Researcher: A helical phenylalanine sits in the binding site of our target, a DUF559 domain-containing protein from Flavobacteriaceae.

The target reads: MSKQKIHSKKEYQKRRKQLRNNLTPAEAFLWSQLKNRKLDNKRFTKQHGIGHYIVDFYCASEKLIVELDGEVHNNLEAQEYDCKRTTYLEQKGYKVIWFENKMVFDLLPSVLKEIRNHFDSEN

The starting minibinder, of 87 residues, reads: MTKKELLKELKKKFKAFLKKVKDPKSAAIISALYANFAEAIKFYKGPEANEIMRRLADIDDDDEPDIKEFRKMLKEARKKFIEIEKQ

Modeller: That is the target's Phe29, which meets the binder's second helix. Structures and binding changes here are all computed, not measured.

Researcher: How does methionine in place of the binder's Asp62 change predicted affinity?

Modeller: It probably lowers it sharply. This loop aspartate forms a salt bridge with target Lys35, which neutral methionine cannot do, and the variant has no reliable predicted placement.

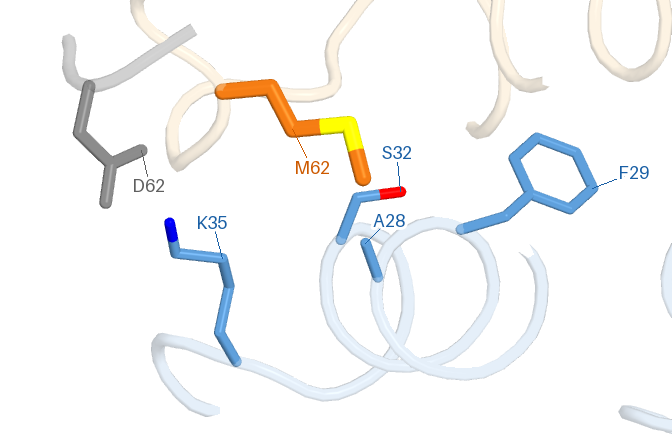
Methionine (orange) in place of Asp62 (gray), overlaid on the earlier pose, with target Ser32 and Lys35 in blue. Only one of the repeated predictions is pictured each time, with dashes for its possible hydrogen bonds; the description keeps to bonds found in a majority of the models.

Researcher: If the binder carried isoleucine in place of Leu56, would modelled binding get stronger?

Modeller: No, it would be expected to weaken greatly. Leu56, in the third helix, only grazes target Phe29 and Leu108, yet the variant's docking becomes uncertain. Such light contacts do not explain the loss.

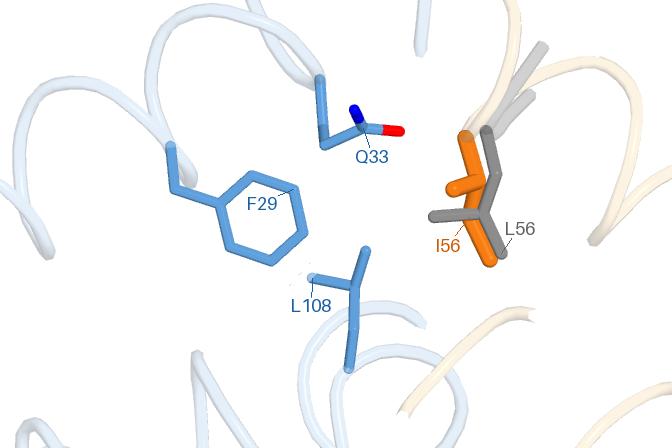
Isoleucine in place of Leu56, with target Phe29 and Leu108.

Researcher: Will the target be bound less tightly with phenylalanine in place of Lys25?

Modeller: No, more tightly, the prediction says. This second-helix lysine hydrogen-bonds to the target's Leu23 backbone and touches Pro25. Phenylalanine instead lies against target Thr24, Pro25 and Ala28, a patch that seems to suit a nonpolar ring. Binder Ile29 also gains contact with target Pro25 and Phe29, and binder Tyr44 with target Pro109. This becomes the running best.

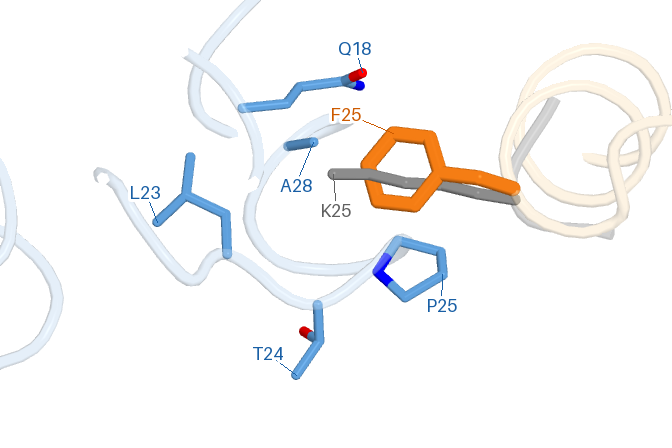
Phenylalanine in place of Lys25, the old binder overlaid on the new pose, with target Thr24, Pro25 and Ala28.

Researcher: Good or bad for binding: serine in place of Leu56?

Modeller: Predicted to be very bad. Leucine's light touch on target Phe29 and Leu108 gives way to an uncertain complex. Since isoleucine also fares badly, leucine's shape or helix-forming tendency may support the binder's fold.

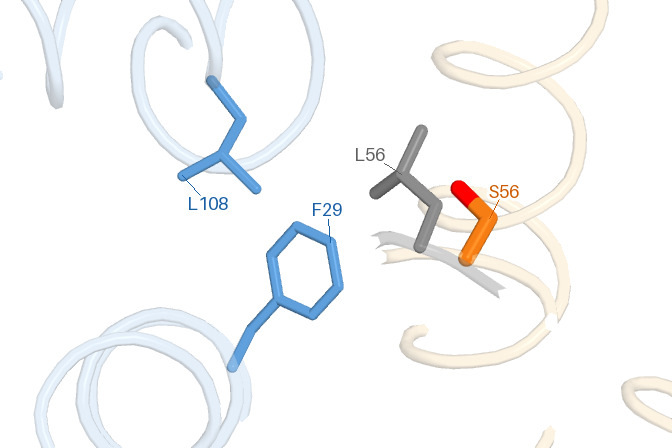
Serine in place of Leu56, with target Phe29 and Leu108.

Researcher: What is the expected effect of arginine in place of Ala32?

Modeller: It is expected to diminish binding greatly. This second-helix alanine nestles against target Phe29 and Phe105. With arginine, probably too long and too charged for that spot, no dependable arrangement emerges.

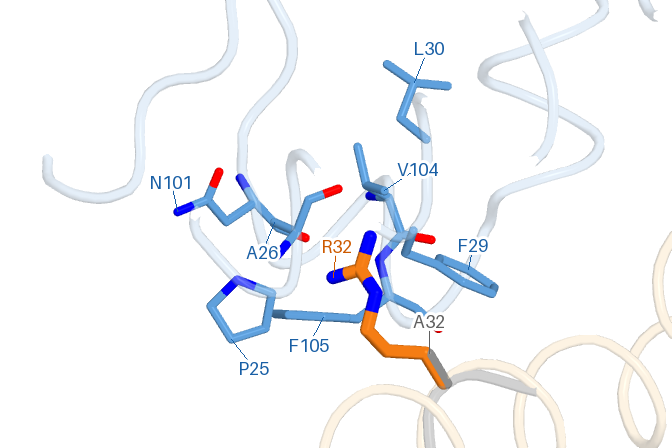
Arginine in place of Ala32, overlaid on the earlier pose, with target Phe29 and Phe105.

Researcher: How does serine in place of Ala32 change predicted affinity?

Modeller: It probably lowers it steeply, again leaving the docking unsettled. Serine is small, so bulk cannot explain both results. The target's phenylalanines seem to want a partner both small and nonpolar.

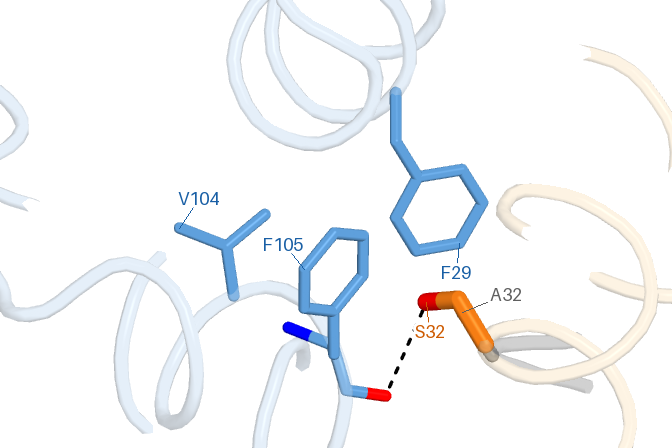
Serine in place of Ala32, with target Phe29, Val104 and Phe105.

Researcher: With glutamate in place of Ile29, would binding get stronger?

Modeller: No, it is predicted to weaken greatly. From the second helix, isoleucine rests on target Pro25 and Phe29. Glutamate yields no trustworthy complex, plausibly because burying a charge there is costly.

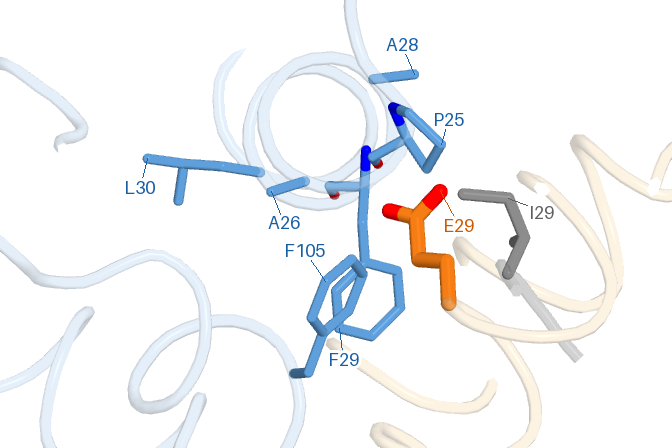
Glutamate in place of Ile29, overlaid on the earlier pose, with target Pro25 and Phe29.

Researcher: Will the target be held less tightly with asparagine in place of Ser26?

Modeller: No, more tightly, as modelled. This second-helix serine has no lasting target contact, whereas the longer asparagine hydrogen-bonds to target Arg20. Binder Asp23 also gains salt bridges with target Arg16 and Arg20, and binder Phe25 reaches Arg20, so the benefit may be shared. The running best now carries Phe25 and Asn26.

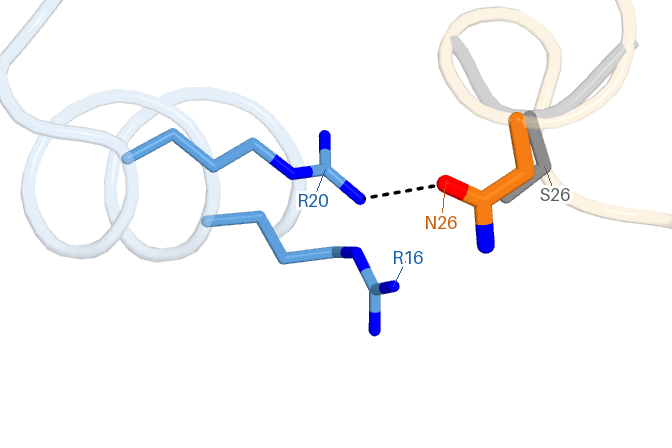
Asparagine in place of Ser26, with target Arg16 and Arg20.

Researcher: Good or bad: glutamate in place of Lys42?

Modeller: Neither, by prediction. Neither side chain steadily engages the target from this second-helix position, which probably explains why reversing the charge is tolerated. Lysine stays.

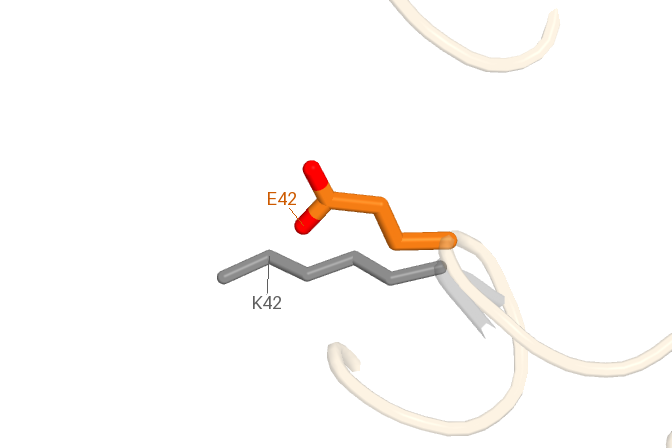
Glutamate in place of Lys42, with no target residue near enough to show.

Researcher: What should we expect from isoleucine in place of Asp60?

Modeller: Much weaker predicted binding. This loop aspartate lies against target Lys35 and forms salt bridges with it and Lys38. Isoleucine cannot pair with those charges, and the binder's placement becomes doubtful.

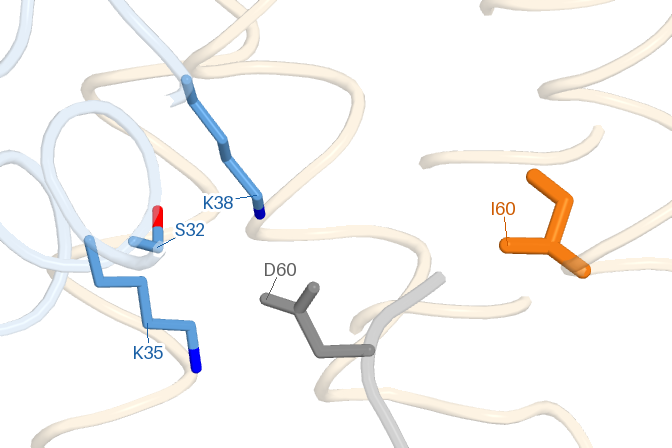
Isoleucine in place of Asp60, overlaid on the earlier pose, with target Lys35 and Lys38.

Researcher: How does tyrosine in place of Asp60 change computed affinity?

Modeller: It probably lowers it greatly. Tyrosine leaves the lysines and merely brushes target Leu19, Ala28 and Phe29. Salt bridges from binder Asp62 to target Lys35 and binder Glu64 to target Arg20 also vanish. New packing by binder Ala28, Arg55 and Ile59 does not compensate, suggesting that the loop needs this charge.

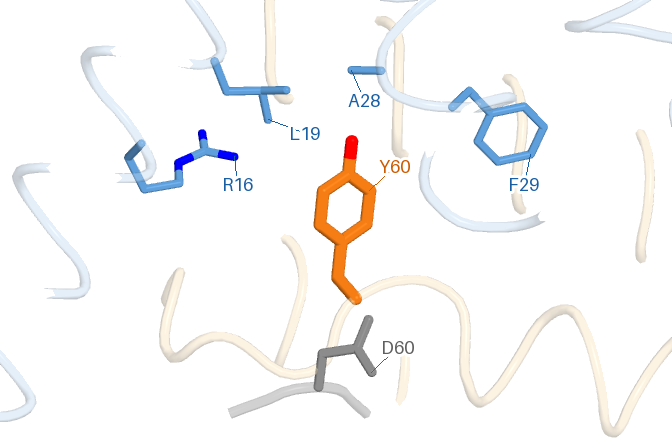
Tyrosine in place of Asp60, the old binder overlaid on the new pose, with target Leu19, Ala28 and Phe29.

Researcher: If the binder carried aspartate in place of Phe25, would binding strengthen?

Modeller: No, modelled binding would weaken drastically. The ring covers target Arg20, Thr24, Pro25 and Ala28, while aspartate gives no convincing docking. Lysine and phenylalanine both offer nonpolar surface to Pro25, which a short acid probably cannot match.

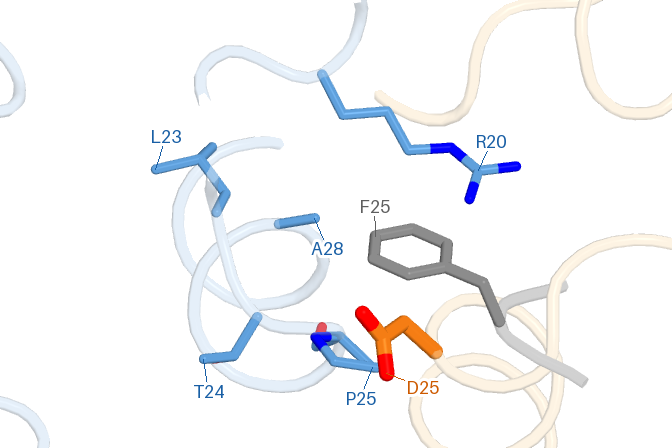
Aspartate in place of Phe25, overlaid on the earlier pose, with target Arg20, Thr24, Pro25 and Ala28.

Researcher: Will the target be bound less tightly with leucine in place of Arg55?

Modeller: Yes, less tightly, by prediction. This third-helix arginine hydrogen-bonds to the backbone of target Lys38, whereas leucine can only lean on that residue. Binder Arg71 gains a hydrogen bond to target Ser32, but binder Asp23 and Glu64 lose their bridges to target Arg16, and binder Asn26 its bond to target Arg20. Arginine may help hold the binder's orientation.

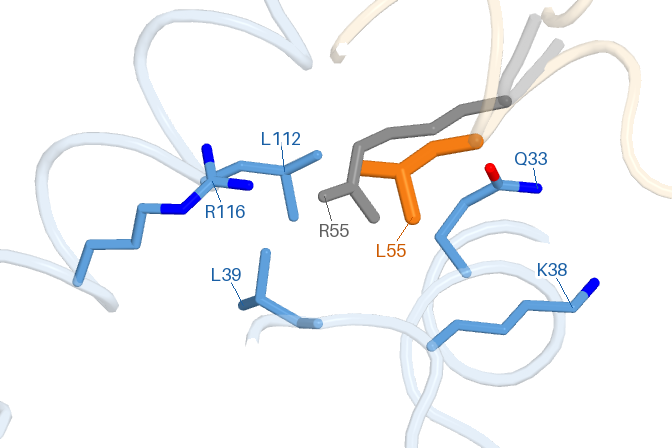
Leucine in place of Arg55, with target Gln33, Lys38 and Arg116.

Researcher: Good or bad for binding: glutamate in place of Ala57?

Modeller: Bad, as computed. Neither residue keeps contact with the target from this third-helix position, so the effect looks indirect. Binder Asp23, Asp60 and Asp62 lose salt bridges to target Arg16, Lys38 and Lys35 respectively, and binder Arg55 nears the like-charged target Arg116. That apparently outweighs new contacts from binder Asp58 and Ile59.

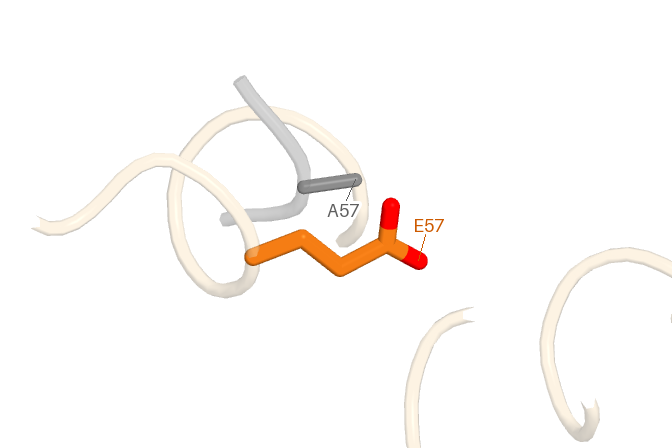
Glutamate in place of Ala57, with no target residue near enough to show.

Researcher: What is the expected effect of valine in place of Asn36?

Modeller: A large expected drop in binding. This second-helix asparagine hydrogen-bonds to the backbone of target Phe105 and Leu108 and sits against Leu108. Valine's side chain cannot make those bonds, which may be why no reliable complex appears.

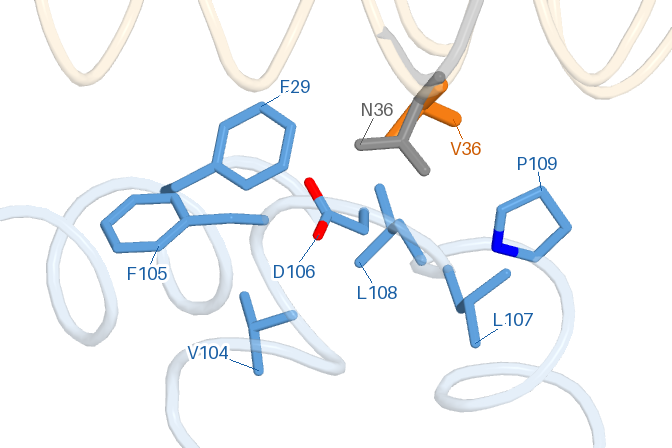
Valine in place of Asn36, overlaid on the earlier pose, with target Phe105 and Leu108.

Researcher: How does isoleucine in place of Leu33 change predicted affinity?

Modeller: It probably leaves it about unchanged. Both nonpolar side chains meet target Phe29 from the second helix. Binder Phe25 gains contact with target Leu23, while binder Asn26 loses its bond to target Arg20 and binder Ile29 its contact with Phe29. Leucine stays.

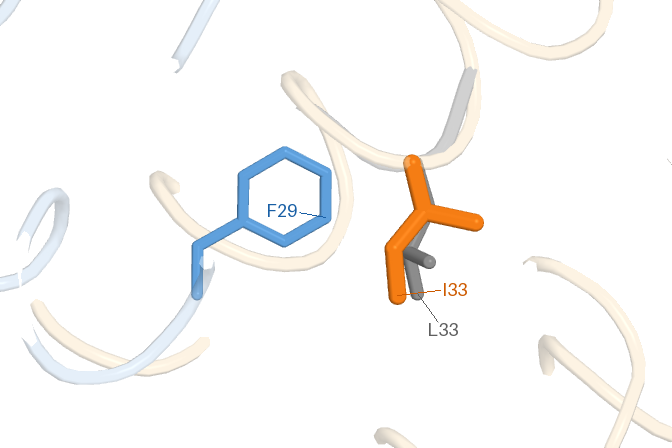
Isoleucine in place of Leu33, with target Phe29.

Researcher: Which design comes out best overall?

Modeller: The one with phenylalanine in place of Lys25 and asparagine in place of Ser26. It is predicted to bind far better than the start, with a confidently modelled interface.

Its sequence is: MTKKELLKELKKKFKAFLKKVKDPFNAAIISALYANFAEAIKFYKGPEANEIMRRLADIDDDDEPDIKEFRKMLKEARKKFIEIEKQ

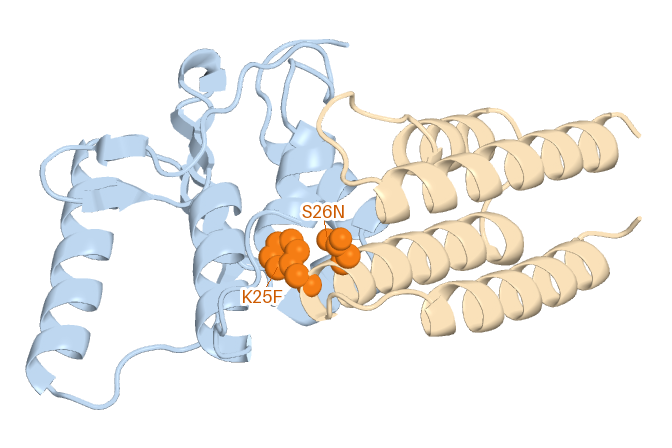
The final complex, target pale blue and binder pale orange, with the substituted Phe25 and Asn26 as orange spheres.

Researcher: So what does this target want from a binder?

Modeller: The predictions favor a nonpolar helix face over the target's Pro25, Ala28, Phe29 and Phe105. On the binder, that means an aromatic ring at position 25, isoleucine at 29, small alanine at 32, and leucine or isoleucine at 33. Around that face they favor hydrogen bonds: binder Asn26 to target Arg20, and binder Asn36 and Arg55 to the target's backbone. They also favor acidic loops, with binder Asp60 and Asp62 facing the target's lysines, and binder Asp23 and Glu64 facing target Arg16 and Arg20.

They disfavor acids at binder positions 25 and 29, polar or charged residues at 32, and hydrophobic replacements for Asn36, Arg55, Asp60 or Asp62. They also favor keeping the binder's Leu56 and Ala57, since even a position with little or no target contact can be costly to change.